A binder for this site on sodium channel regulatory subunit beta-3, from Percomorphaceae, faces two kinds of chemistry at once. One part is a largely hydrophobic helix, and the other is a set of strands and loops where aromatic rings lie among charged side chains. All structures and binding effects described here are computed, and none has been measured.

The target sequence is: MVTQTRVHLHTLVFLIFVNLSQPVCVDVPSGTEAVLGKSMKLTCISCLKREEIKARTTVDWYYIPNKGEYEDFSKTHIYRFKGDAPQEPDGPYKGRLSWNGSQDLQDVSIVINNVTYNDSGVYECHVLREFDFDFFNPSVFEKKRIELKVIERGTADHFSLSYILFCQITGP

The starting design, a 72-residue minibinder with two helices, is: DLELLVVIIQMIIMTILFLRQVYQLRQKQEEQNKTASEEERRLLQESTDREIRRRLIRLILFMIIQIIIANQ

The predicted pose of the binder on its target:
């Protein structure tokens, strides 16, 4: 095999493997500010690997009222999506949450309608994917944590100042 | 030799990409563990280890294929 042909083959293999290393979907961070009385999307993206196509997926959303503190009873279950069916536990969120995810369950976002100040706090989406025939890894678990602050339109100056100070002292 | 130089550069790039990905996966795991129960930590550990193993196998397979081509 001539040297130019081998170099082209090396480069082709390299490009294939670089593309295999890239995610097939994009993980987008969620917005963190909700406007009082409006709707707010809690964005949660859990990208599937190619070999994970046949997973059974269970999505659970939790509310955590005490920021930064974790105890067994601190998480309140507010939403479940399993078997293409939503389940809403009784509580202040029942009737206010809508599924806003995709059919392939890579986007498992929900929407909070009619936001109130009591909706401020931390939210977690838990994604569990189970495989019937995968002898190596019978399940895969991922979670994403979202801090939500409910504002009125007139509080933008307060948030802007907080962001500026935070960026100055925590910058990478 | 041009072929050897190309292969070495490509191997270095793939290794750097792998190391960055492992670092990012470990940082993500560390942050999620701060607010996790013991069962959640176990699930996160298993999921993170599976992903690292998968990427390591891909890196090893890439290295093997490049060596095979170089011996043709």

Each candidate carries mutations made on the best design so far, called the parent.

Changing E to Q at position 3 and Q to S at position 21 yields a binder predicted to grip the target about as firmly as the parent. In the first helix, binder Q3 gives up a salt bridge to target R6 but still lies against it and hydrogen-bonds to target H10. Position 21 loses only a glancing contact. The salt bridge appears dispensable, and the parent stays.

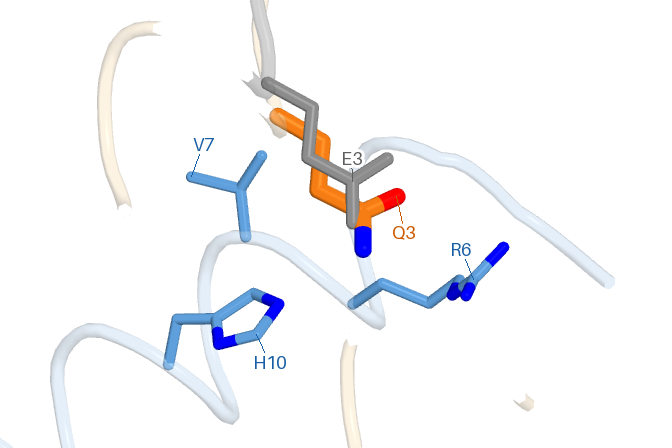
E to Q at position 3 beside target R6, V7 and H10, with the old side chain gray, the new one orange and target residues blue. Throughout, dashed lines are the polar contacts of just the one model drawn; the text counts only contacts that most of the models share.

The candidate with L to M at position 43 and R to Y at position 53 is roughly neutral for predicted affinity, and is not kept. Both sites are in the second helix. Methionine, also hydrophobic, takes over leucine's contact with target F141, while binder Y53 only brushes target F136.

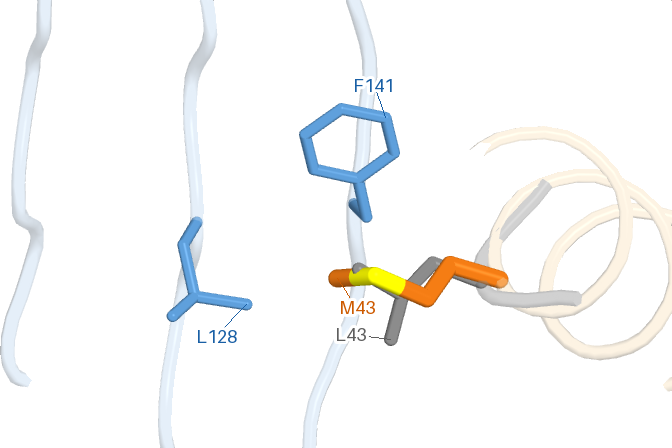
L to M at position 43, with target L128 and F141.

Mutating T to I at position 35 and F to N at position 62 weakens predicted affinity. Binder T35, late in the first helix, hydrogen-bonds to target K143 and R145, which an isoleucine side chain cannot do. Binder F62, in the second helix, covers target V13, F14 and F17, whereas the small, polar asparagine reaches only F17. The binder shifts, and either loss could be responsible.

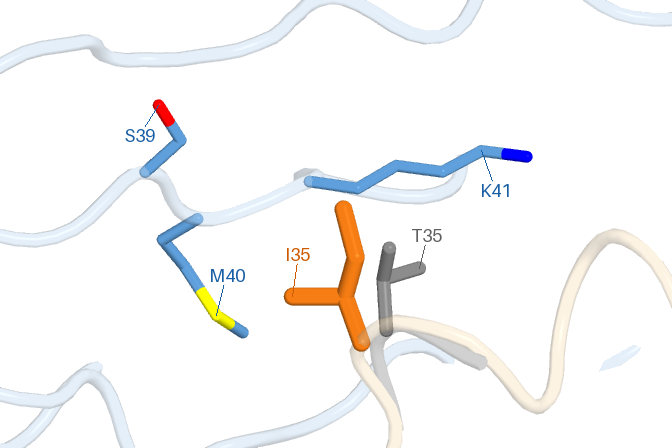
T to I at position 35, with target S39, M40 and K41 and the old binder laid onto the new pose.

With the parent as baseline, V to L at position 7 and F to L at position 62 lower predicted affinity. Binder L7 only grazes target H10, against which valine rests. Binder L62 keeps target V13 and F17 but loses F14, suggesting that hydrophobicity cannot fully replace the reach of a ring. The parent stands.

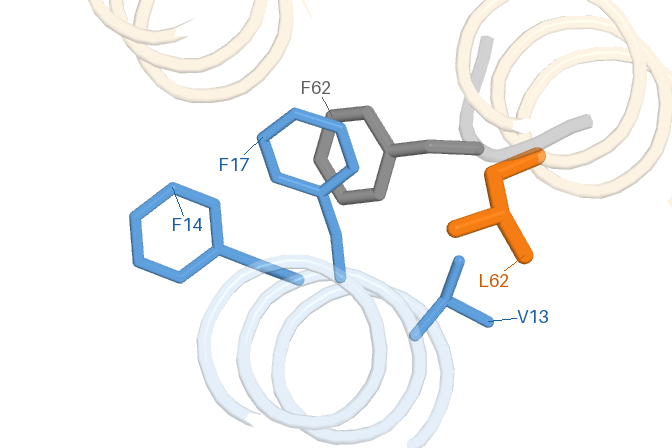
F to L at position 62, with target V13, F14 and F17.

L to R at position 17 and R to K at position 53 produce tighter predicted binding. Binder L17, in the first helix, has no lasting contact, but the longer arginine lies against target V18 and hydrogen-bonds to its backbone. Position 53 engages nothing before or after, so the arginine is the likelier cause. Both mutations enter the new parent.

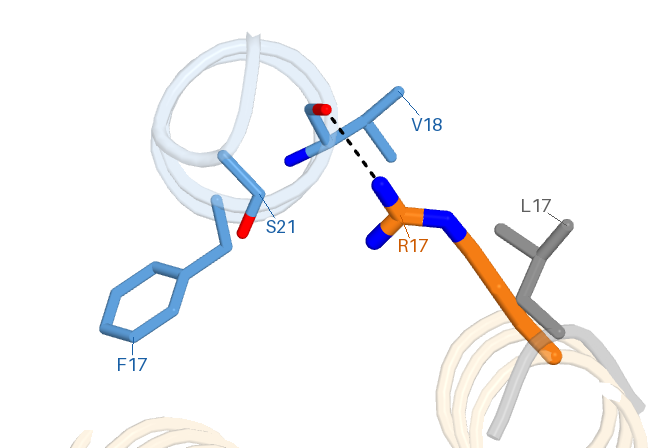
L to R at position 17, with target F17, V18 and S21.

K to N at position 53 with F to V at position 62 is a predicted regression from the parent. Position 53 remains out of contact. Binder V62 retains only target F17, and the neighboring binder L61 and I65 lose their hold on that ring. The hydrophobic cluster seems to depend on a large side chain at 62.

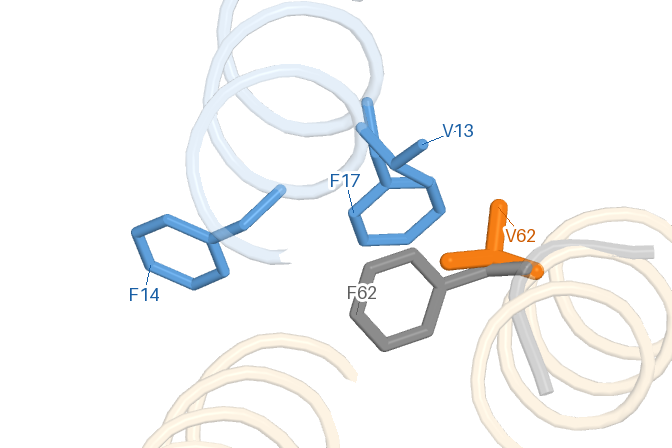
F to V at position 62, with target V13, F14 and F17.

Changing Q to N at position 32 and E to D at position 40 yields a binder predicted to grip far less firmly. Binder Q32 hydrogen-bonds with target K143, and binder E40, early in the second helix, forms salt bridges with target K75 and K143. Each replacement keeps the functional group but is one carbon shorter. These links disappear and the binder moves, so reach probably matters at one or both positions.

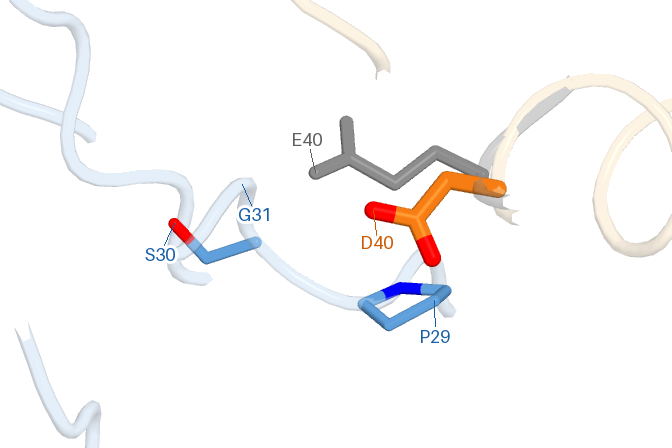
E to D at position 40, with target P29, S30 and G31 and the old binder laid onto the new pose.

The candidate with L to P at position 43 and E to G at position 51 has reduced predicted affinity. Binder P43 loses target F141, and binder G51 cannot keep the salt bridge to target K49. Proline and glycine also tend to destabilize helices, which may contribute to the altered pose.

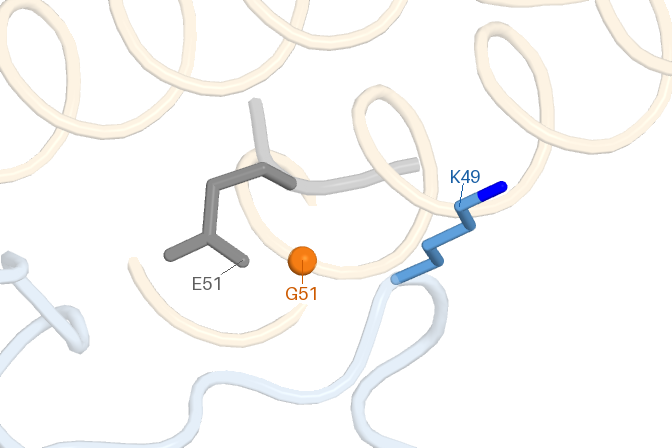
E to G at position 51, with target K49.

Mutating L to R at position 43 and S to Q at position 47 greatly weakens predicted affinity. In the parent, binder L43 rests on target F141 while binder S47 hydrogen-bonds to its backbone. The charged arginine finds no steady partner, and the longer glutamine bonds to the backbone of target K49 instead. Losing both holds on F141 plausibly explains why the binder is displaced.

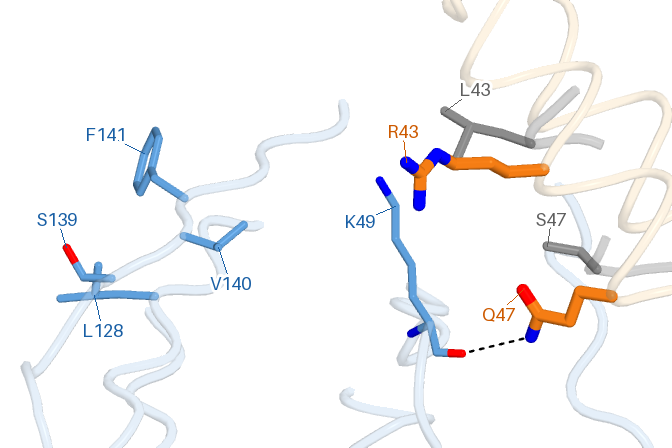
S to Q at position 47 and L to R at position 43, with target K49, L128, S139, V140 and F141.

Against the parent, L to Q at position 61 and I to L at position 69 leave predicted affinity near baseline. Binder Q61 still lies against target F17. Binder L69 keeps target L9, loses H10 and gains a backbone hydrogen bond to R6. These positions late in the second helix seem to allow some variation, but neither mutation is carried forward.

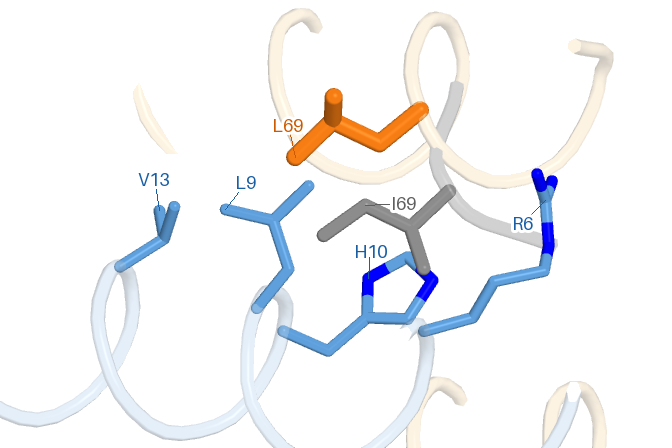
I to L at position 69, with target R6, L9, H10 and V13.

S to D at position 37 and R to F at position 50 give tighter predicted binding. Binder D37, in the connecting loop, only skims target F73. At position 50 in the second helix, an arginine that here scarcely meets target N137 gives way to a ring nestled among target F131, F136, P138 and V140. Covering this nonpolar patch probably supplies the gain, and the candidate becomes the parent.

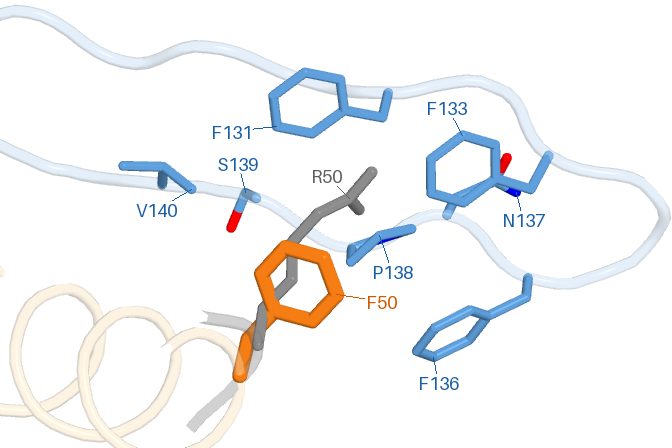
R to F at position 50, with target F131, F133, F136, N137, P138, S139 and V140.

S to N at position 47 with F to R at position 50 is a large predicted regression. Binder N47 preserves serine's contacts with target V140 and F141. Binder R50, however, exchanges the whole nonpolar patch for a hydrogen bond to the backbone of target S139. This supports the value of the ring, although a cost from asparagine cannot be excluded.

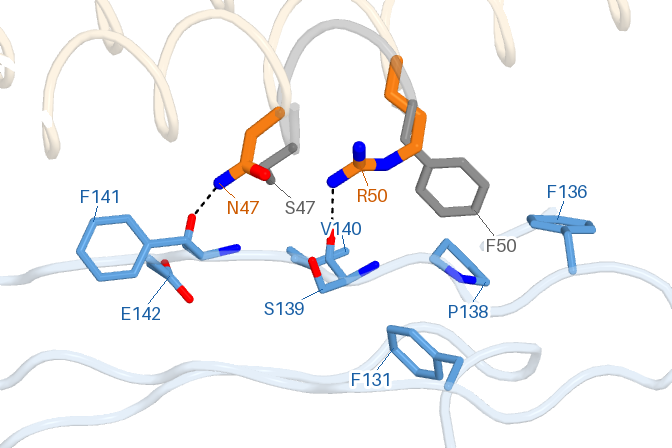
F to R at position 50 and S to N at position 47, with target F131, F136 and P138 through E142.

Changing A to Y at position 36 and Q to E at position 72 yields a binder predicted to grip far less firmly. Binder E72, at the chain's end, keeps the backbone hydrogen bond to target R6. In the loop, binder Y36 presses against target K143, which alanine hardly reaches, and binder Q32 loses its bonds to that lysine. The bulky ring may crowd them out, though the added charge at 72 could also matter.

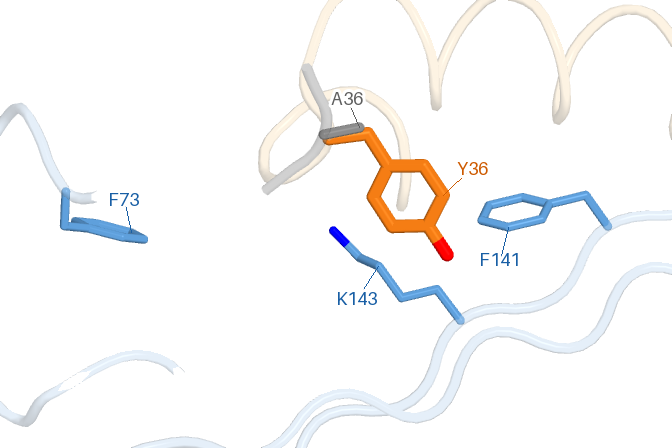
A to Y at position 36, with target F73, F141 and K143.

The candidate with T to D at position 35 and E to W at position 40 has sharply reduced predicted affinity. Binder D35 keeps none of threonine's contacts with target K143 and R145, despite its complementary charge. Tryptophan cannot form glutamate's salt bridges, and settles against target K49 and V140 as the binder shifts. Again, the polar network around target K143 seems hard to replace.

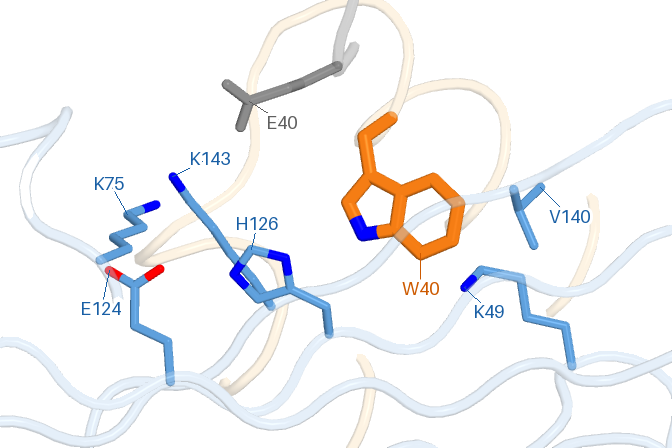
E to W at position 40, with target K49, K75, E124, H126, V140 and K143.

Mutating R to Q at position 58 and A to L at position 70, both in the second helix, improves predicted affinity. Binder Q58 trades a salt bridge with target E51 for a hydrogen bond and loses its bond to target S21, but keeps target L20 and adds F17. Binder L70 rests on target H10, which alanine only grazes, and makes a backbone hydrogen bond to target R6. Either could help by covering more of the target helix, and both are kept.

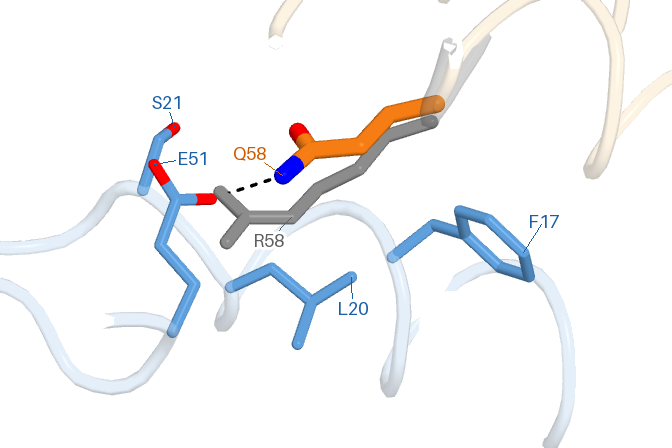
R to Q at position 58, with target F17, L20, S21 and E51.

This candidate is the best overall, with a confidently modelled interface and far stronger predicted binding than the start. It carries R17, D37, F50, K53, Q58 and L70.

Its sequence is: DLELLVVIIQMIIMTIRFLRQVYQLRQKQEEQNKTADEEERRLLQESTDFEIKRRLIQLILFMIIQIIILNQ

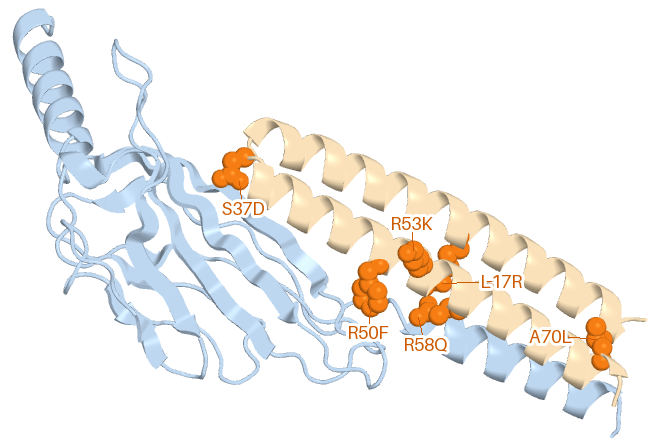
The final complex, with the target pale blue, the binder pale orange and side chains that differ from the start as orange spheres.

For this target, the predictions favor two aromatic anchors on the binder: F62 against target V13, F14 and F17, and F50 against the patch around target F136, P138 and V140. Target F141 is best met by a hydrophobic leucine or methionine at binder position 43 and a small hydrogen-bonding serine at 47. Around target K143, the favored binder residues are polar and of particular lengths: Q32, T35 and E40. Binder R17, Q58 and L70 appear to extend the hold along the target helix, while positions 3, 53, 61 and 69 tolerate some change.

The predictions disfavor smaller side chains at binder position 62, arginine at 43 or 50, bulk at 36, proline or glycine in the second helix, and shortening or replacing the partners of target K143. Because the mutations come in pairs, each preference for a single position remains an inference.